Engineer: A phenylalanine on a helix stands out at this site, an aromatic ring among several arginines. The target is a bacterial methyltransferase type 11 domain-containing protein: MAASTFNANTGDGYELQMGRWSRRLAVPFLAFAGAAAGERVLDVGCGTGSLTFLLAARPDLSAVCGVDCAAPYIEHASRSNPDPRVSFQIGDACALPFEDAAFDRVLSLLMLHFVSEPERAVAEMRRVARPGATVAATVWDGRGGFAASRLFLDTAAALDPAARRLRERAFTRPMTRPGELEAAWHRAGLVEVETAELAIRMEYASFDDYWTPYLGKDGPGAEYIATLNEPARTRLRDAVRSAYLDGEVDGPRSYVAVAWAVKGVVPG

The starting design is a 79-residue minibinder: MNEEDREEALKILKRYAQYIVHLYGPDIDSPDVKQMVEIRVNELAEYIEKEGMDPGLDEEELKEVLLKYAEEEAEKARQ

The predicted pose of the binder on its target:
């Protein structure tokens, strides 16, 4: 299985960490990427099925297939799947287990920036899409457009030299710089390439709502926290809480999250 | 009004409600659910027009039914 830089342990952990925001992003992403009646659609890096099930609710799609390398995510998605048009499969984005030209649309939500060989993944997405099919993807703008993550990362990096490396990795993930997705689509030979910036609000009810996901088992932030002893964890929590509150009482906060999106067409 | 078209529209609305609760959980009062309800109602209205259906339900009625089904699904999920 090709390497993924996202630590995937449980379906419940993923839902706690990013499920809400993945689902929220999927709405403008689908508006951008489209889908048409009768299409067979592939969701590459489907996780627990957020985009997959949003697609499947449409009565006029022929099939929706989700593929992800994380067995716990696929097991979670498969167990909760009520729809015979929907299938889930364990698979490697860099070597997709599908025939050439099998799909009418190939989509990826928040996957490519966690892939060690993203150009291979794009080539595979193109390979499995039929001539004339749309291939689309979106990834977070982690450095400039991901304010809630920066609240955690910048605070941690100020306290702990080890967290500076965590932050550096988060800011240098592949495909996350302006223009990189577009360039990758062109290099893969996709045509009619279009881009967009997608924005959502990451909304938290309280500091505990913000912080609880970091106590889970999925993702690099939670992974970092698991390395800390109790005094260091308490110090970090208190500092992040101070940043979340920013001189106001505990309560709701809203942070922008921006994603780069690209789509292109497989030439005839 | 065509009774078969009405039954089909109601079936689609039930499917939408099931997916909404599956994706967003039983708290159907959230802004995300409200947005998704609007999206699905518009989508069904377009499907009805494209297919030439006459279910005897206008968009506001489609919305009301979807919300009713979503509450029913949310109640099942809480059990």
């Amino acid at each position: 299985m090709a390497a993924s830089t996202f630590n995937a342990n449980t379906g419940d952990g993923y839902e706690l960490q990013m499920g809400r925001w993945s689902r929220r992003l999927a709405v403008p992403f689908l508006a951008f990427a489209g889908a048409a009646a009768g299409e067979r659609v592939l969701d590459v890096g489907c996780g627990t099925g957020s985009l997959t099930f949003l697609l499947a609710a449409r009565p006029d799609l022929s099939a929706v297939c989700g593929v992800d390398c994380a067995a716990p995510y696929i097991e979670h998605a498969s167990r909760s799947n009520p729809d015979p048009r929907v299938s889930f499969q364990i698979g490697d984005a860099c070597a997709l287990p599908f025939e050439d030209a099998a799909f009418d649309r190939v989509l990826s939500l928040l996957m490519l920036h966690f892939v060690s060989e993203p150009e291979r993944a794009v080539a595979e997405m193109r390979r499995v899409a039929r001539p004339g099919a749309t291939v689309a993807a979106t990834v977070w703008d982690g450095r400039g457009g991901f304010a809630a993550s920066r609240l955690f990362l910048d605070t941690a990096a100020a306290l702990d030299p080890a967290a500076r490396r965590l932050r550096e990795r988060a800011f240098t993930r592949p495909m996350t710089r302006p223009g990189e997705l577009e360039a990758a689509w062109h290099r893969a030979g996709l045509v009619e390439v279009e881009t967009a910036e997608l924005a959502i609000r990451m909304e938290y009810a309280s500091f505990d709502d913000y912080w609880t996901p970091y106590l889970g088992k999925d993702g690099p932030g939670a992974e970092y926290i698991a390395t800390l002893n109790e005094p260091a964890r308490t110090r970090l929590r208190d500092a992040v809480r101070s940043a979340y509150l920013d001189g106001e009482v505990d309560g709701p906060r809203s942070y922008v999250a921006v994603a780069w999106a690209v789509k292109g067409v497989v030439p005839g | 009004m065509n009774e078969e078209d009405r039954e089909e529209a109601l079936k689609i609305l039930k499917r939408y409600a099931q997916y909404i609760v599956h994706l967003y959980g039983p708290d159907i009062d959230s802004p995300d659910v409200k947005q998704m309800v609007e999206i699905r109602v518009n989508e069904l209205a377009e499907y009805i027009e494209k297919e030439g259906m006459d279910p005897g339900l206008d968009e506001e009625e489609l919305k009301e039914v979807l919300l009713k089904y979503a509450e029913e699904e949310a109640e099942k999920a809480r059990q």

How does it sit?

Analyst: Every structure and binding effect here is a model prediction, not an experimental finding. The binder's first helix lies across that ring, target Phe53, while its second reaches target Arg24 and Leu54.

Engineer: The first trial changes the binder with p.Glu43Phe and p.Pro55Thr. What happens?

Analyst: Glu43 grazes target Arg58, and Pro55, in a loop, has no lasting contact. The pair is computed to be strongly unfavorable, leaving no reliable binding mode. Losing proline might loosen the loop, but neither change is isolated.

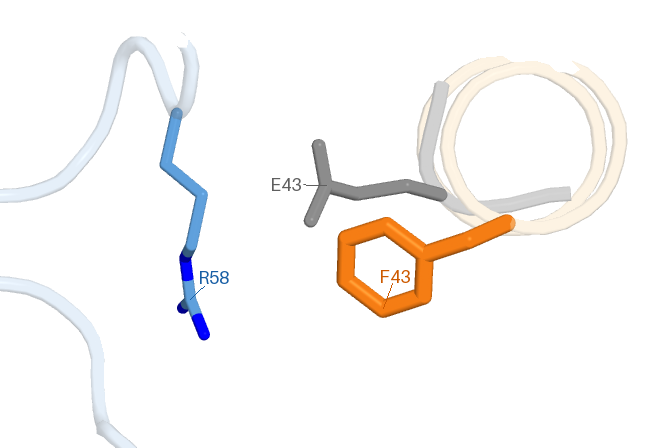
The p.Glu43Phe change, overlaid on the earlier pose near Arg58, with the old side chain gray, the new one orange and target residues blue. Each close-up shows one of several predicted models, with close polar atoms joined by dashes; the text counts only contacts that most of the models share.

Engineer: What about p.Arg15Glu, p.Met36Leu and p.Glu43Asp?

Analyst: Binder Arg15 sits near the like-charged target Arg85, Met36 rests on target Leu54, and Glu43 skims Arg58. Computed binding goes down sharply, and the binder's placement becomes uncertain. Any benefit from reversing the charge is apparently outweighed.

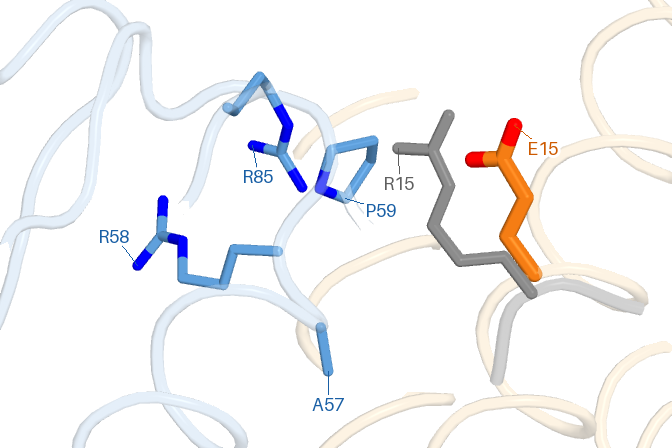
The p.Arg15Glu change, with target Ala57, Arg58, Pro59 and Arg85.

Engineer: And p.Leu23Tyr with p.Glu43Arg?

Analyst: Binder Leu23 lies against target Arg23, Ser50, Phe53 and Leu54, and its backbone hydrogen-bonds to that arginine. Glu43 is at the edge of Arg58. The modelled interaction gets much weaker, with no dependable pose. Tyrosine may fit poorly, or the new arginine may repel Arg58.

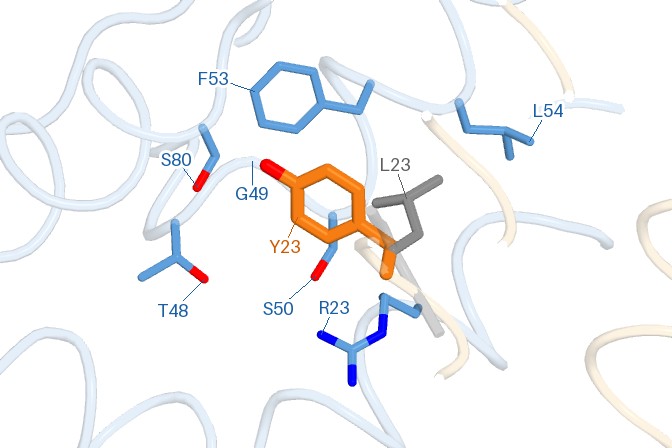
The p.Leu23Tyr change, with target Arg23, Ser50, Phe53 and Leu54.

Engineer: Suppose p.Leu23Tyr comes with p.His22Tyr instead.

Analyst: Binder His22 touches target Phe53 and Ser80, next to Leu23's patch. This too is computed to be very unfavorable, without a settled pose. Tyr23 is the shared suspect, though it never appears alone.

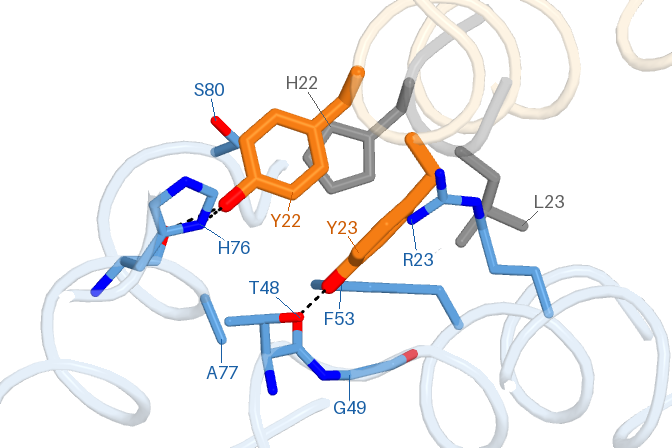
The p.Leu23Tyr and p.His22Tyr changes, with target Arg23, Phe53, His76 and Ser80.

Engineer: What does p.Ser30Thr do?

Analyst: Binder Ser30 is in a loop and makes no regular target contact. Computed binding is essentially unchanged. Threonine also stays clear, so its extra methyl probably has nothing to engage.

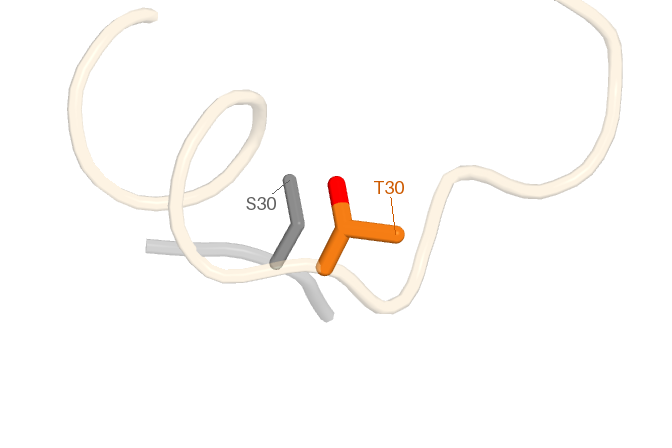
The p.Ser30Thr change, with no target residue close enough to draw.

Engineer: And p.Glu61Asp?

Analyst: Glu61, on the binder's third helix, is off the interface. The modelled interaction holds about level. Aspartate keeps the charge and stays away too. Binder Tyr47 picks up target Pro59, without evident benefit, and the starting design remains the best design so far.

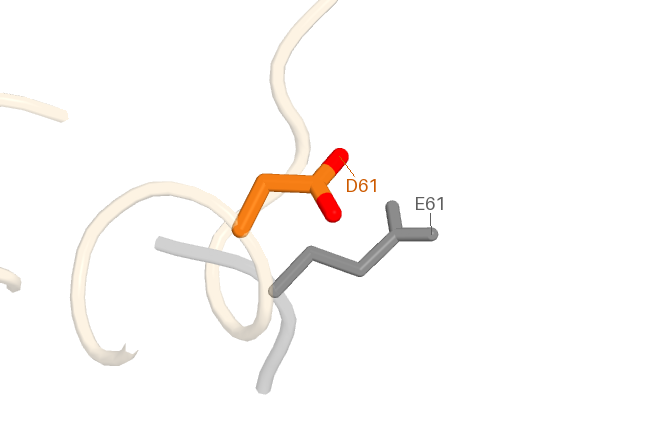
The p.Glu61Asp change, with no target residue within drawing range.

Engineer: Next come p.Lys14Arg, p.Arg15Ile and p.Glu43Phe.

Analyst: Binder Lys14 has no persistent contact, Arg15 is near target Arg85, and Glu43 brushes Arg58. Computed binding goes up, and all three are carried forward. Arg14 stays free, Ile15 grazes target Pro82, and Phe43 lies on target Ala57 and Arg58. Binder Tyr16 gains a hydrogen bond to the Ala57 backbone, while Tyr19 sheds some packing. Less repulsion and more nonpolar contact plausibly help, but the credit is shared. Phe43's earlier result evidently depends on its companions.

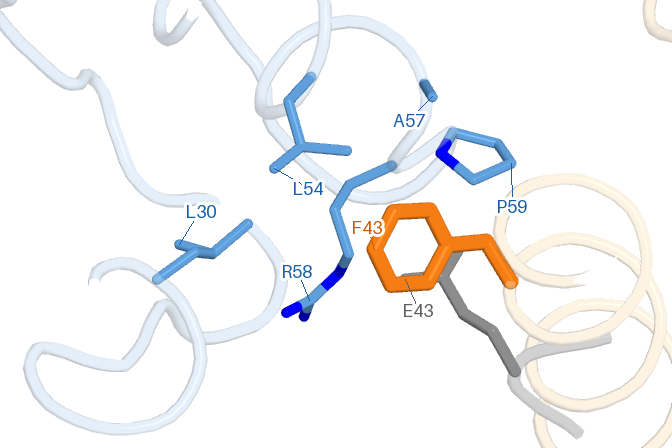
The p.Glu43Phe change, with target Leu54, Ala57, Arg58 and Pro59.

Engineer: From there, what about p.Tyr16Lys and p.Phe43Glu?

Analyst: Both binder rings touch target Ala57, with Tyr16 bonding to its backbone and Phe43 also covering Arg58. The modelled interaction gets far weaker, and no pose is trustworthy. Charged side chains probably cover this patch poorly, though the two effects can't be separated.

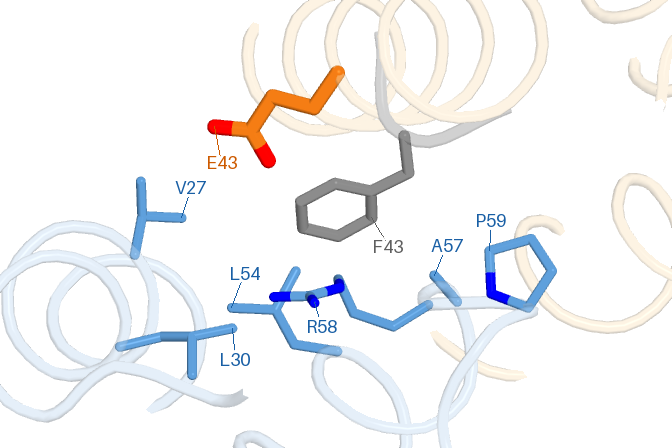
The p.Phe43Glu change, overlaid on the earlier pose near target Leu54, Ala57 and Arg58.

Engineer: How does p.Ala70Leu fare?

Analyst: Ala70, on the binder's third helix, has no stable contact with the target. The change is computed to be roughly neutral and isn't kept. Leucine doesn't reach the target either, and binder His22 loses its packing against target Arg79 at little apparent cost.

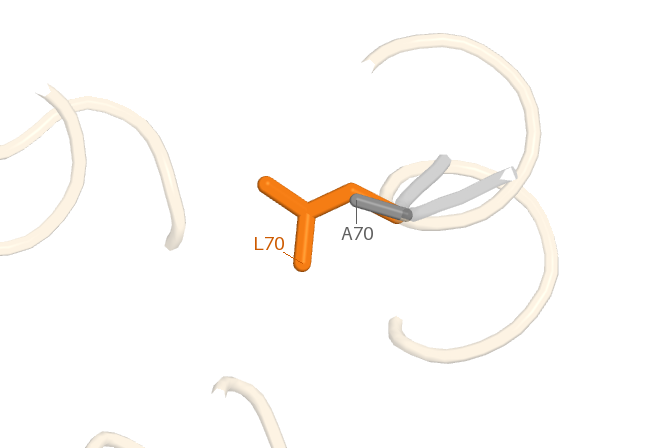
The p.Ala70Leu change, with no target residue near enough to show.

Engineer: What of p.His22Glu with p.Leu23Phe?

Analyst: Binder His22 touches target Phe53 and Arg79 and bonds to the Arg79 backbone, while Leu23 meets target Arg23 and Phe53. Computed binding stays about the same, so neither is adopted. Glu22 hydrogen-bonds to target Ser80, and Phe23 adds target Glu15 and Ser80, but binder Gln18 and Tyr19 lose some packing. Gains may offset losses. A ring can fit at position 23, so size alone seems not to explain the tyrosine results.

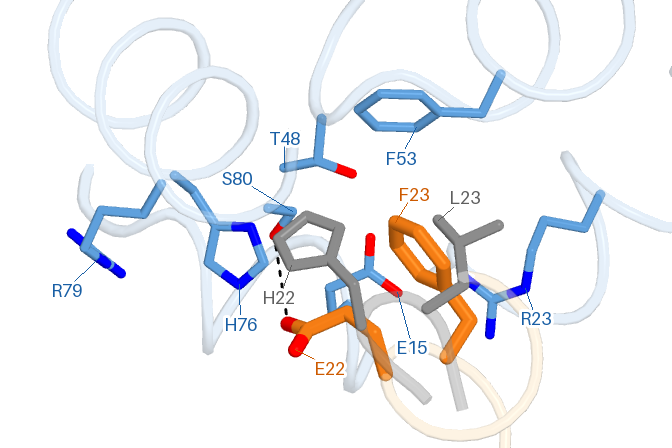
The p.Leu23Phe and p.His22Glu changes, with target Glu15, Arg23, Phe53 and Ser80.

Engineer: And p.Tyr19Asn alone?

Analyst: Binder Tyr19 lies on target Phe53, Ala56 and Pro82 and hydrogen-bonds to Asp83. The change is computed to be favorable and joins the best design so far. Asn19 only skims Phe53 and Pro82, while binder Ile15 gains target Asp83. A smaller residue may let the helix settle better, though the contacts don't fully explain the gain.

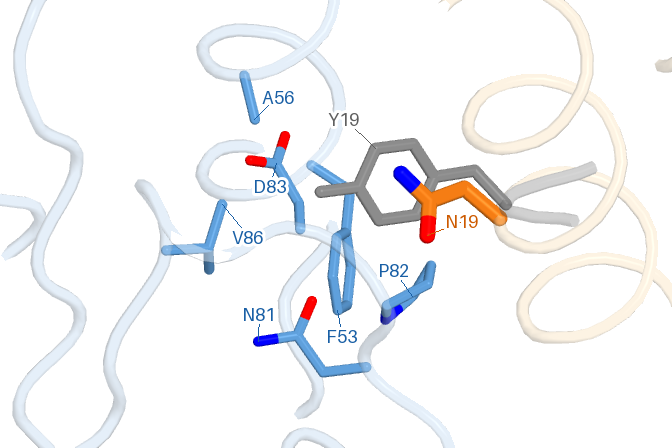
The p.Tyr19Asn change, with target Phe53, Ala56, Pro82 and Asp83.

Engineer: What does p.Phe43Trp do?

Analyst: Binder Phe43 rests on target Ala57 and Arg58. Computed binding goes down steeply. Tryptophan keeps those contacts and adds target Leu30 and Leu54, but binder Ile15 loses Asp83, and His22 loses its hydrogen bonds to the backbone of target His76 and Arg79. The larger ring may lever the first helix out of place.

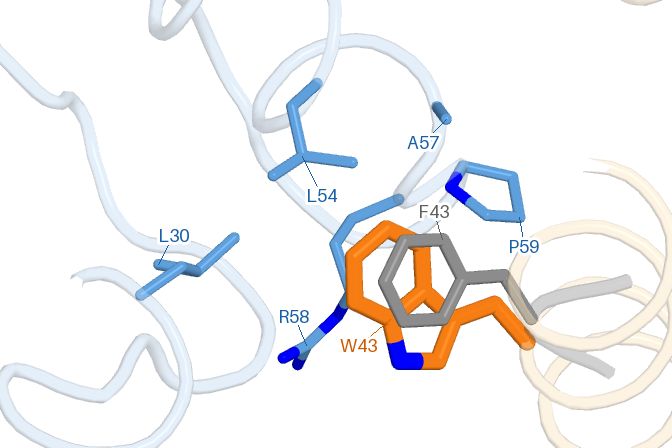
The p.Phe43Trp change, with target Leu30, Leu54, Ala57 and Arg58.

Engineer: Then p.Phe43Leu with p.Tyr47Thr?

Analyst: Binder Phe43 covers target Ala57 and Arg58, and Tyr47 covers Pro59 and Asp60. The pair is computed to be highly unfavorable, with no convincing placement. Shrinking both rings probably strips too much surface from this side of the second helix.

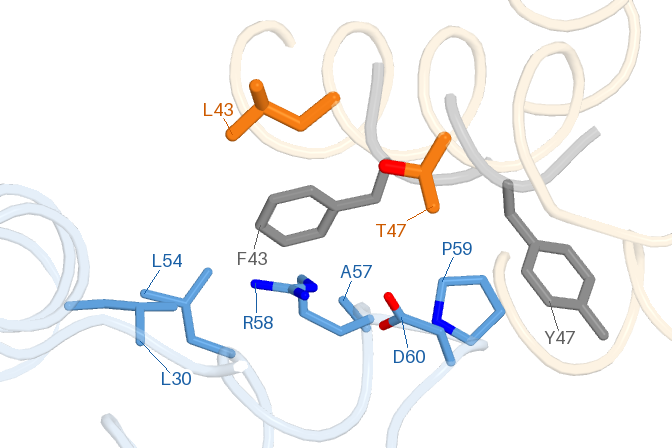
The p.Phe43Leu and p.Tyr47Thr changes, overlaid on the earlier pose near target Ala57, Arg58, Pro59 and Asp60.

Engineer: What about p.Ile39Lys?

Analyst: Ile39, on the binder's second helix, sits against target Val27. The modelled interaction gets drastically weaker, and the pose is no longer dependable. This change comes alone, and the likely cause is a charge placed in a hydrophobic contact.

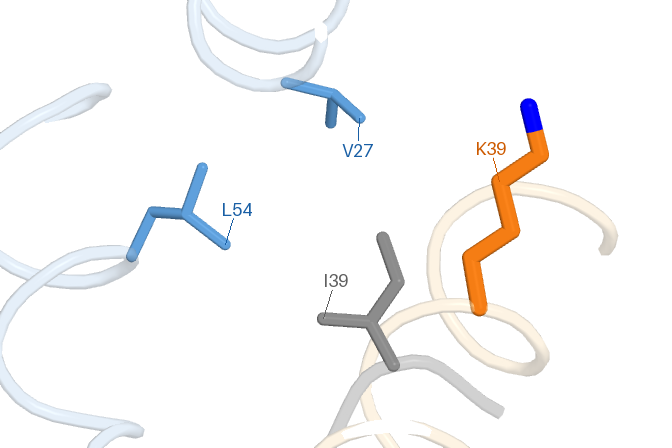
The p.Ile39Lys change, overlaid on the earlier pose near target Val27 and Leu54.

Engineer: And p.Gln18Met with p.Arg40Met?

Analyst: Binder Gln18 touches target Pro82, and Arg40 touches Ala57. The modelled interaction gets stronger, so both are carried forward. Met18 keeps Pro82, Met40 just reaches Ala57, and binder Met36 regains target Leu54. Methionine may suit these nonpolar neighbors, and losing a positive charge may help on an arginine-rich surface, but neither change is tested separately.

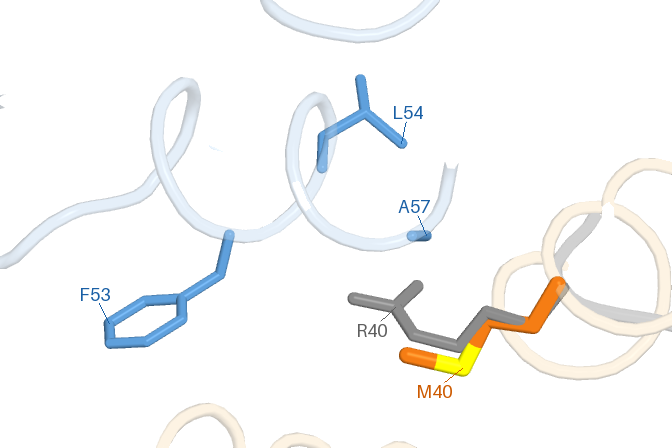
The p.Arg40Met change, with target Phe53, Leu54 and Ala57.

Engineer: What happens with p.Gln35Gly, p.Leu44Ile and p.Tyr47His?

Analyst: Binder Gln35 grazes target Val27, Leu44 grazes Pro59, and Tyr47 lies on Pro59 and Asp60. Computed binding goes down. Gly35 and Ile44 make no lasting contact, and His47 keeps only Pro59. Reduced coverage could be responsible, as could glycine destabilizing the helix.

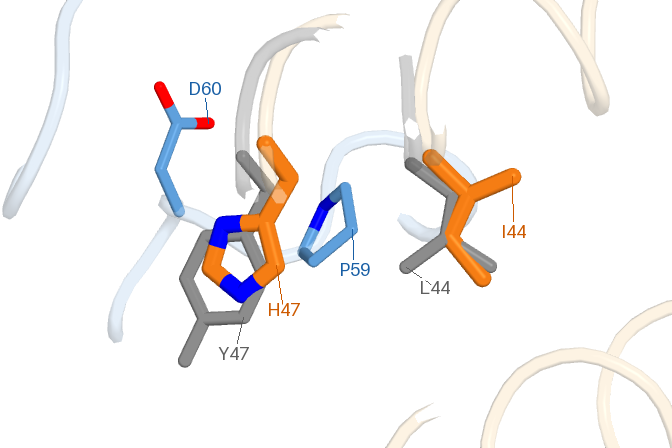
The p.Tyr47His and p.Leu44Ile changes, with target Pro59 and Asp60.

Engineer: Which design is best overall?

Analyst: The one carrying p.Lys14Arg, p.Arg15Ile, p.Gln18Met, p.Tyr19Asn, p.Arg40Met and p.Glu43Phe. Its predicted binding is far stronger than the start's, and its interface is modelled with confidence: MNEEDREEALKILRIYAMNIVHLYGPDIDSPDVKQMVEIMVNFLAEYIEKEGMDPGLDEEELKEVLLKYAEEEAEKARQ

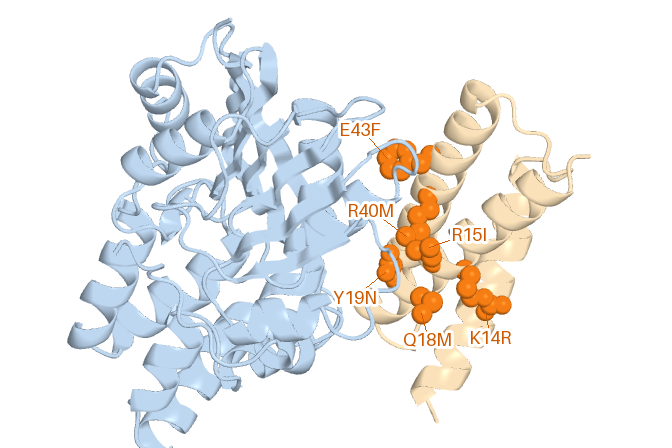
The final complex, with the target pale blue, the binder pale orange and side chains that differ from the start as orange spheres.

Engineer: So what does this target want from a binder?

Analyst: The predictions favor two helices presenting mostly uncharged side chains. Around target Phe53, they favor a compact Asn19 beside His22 and Leu23, with hydrogen bonds to target Arg23 and the backbone of His76 and Arg79. Nonpolar Ile15 and Met18 cover target Pro82. Along target Ala57 to Asp60, aromatic Tyr16, Phe43 and Tyr47 carry the interface with Ile12, and uncharged Met40 sits nearby. Hydrophobic Met36 and Ile39 meet target Leu54 and Val27, while acidic Asp32 forms a salt bridge with target Arg24.

They disfavor lysine at binder position 39 and tryptophan at 43. With less certainty, because those changes come in groups, they disfavor tyrosine at 23 and replacing the rings at 16, 43 and 47 with smaller or charged residues. Extra contacts help little if they come at the expense of the rest of the interface.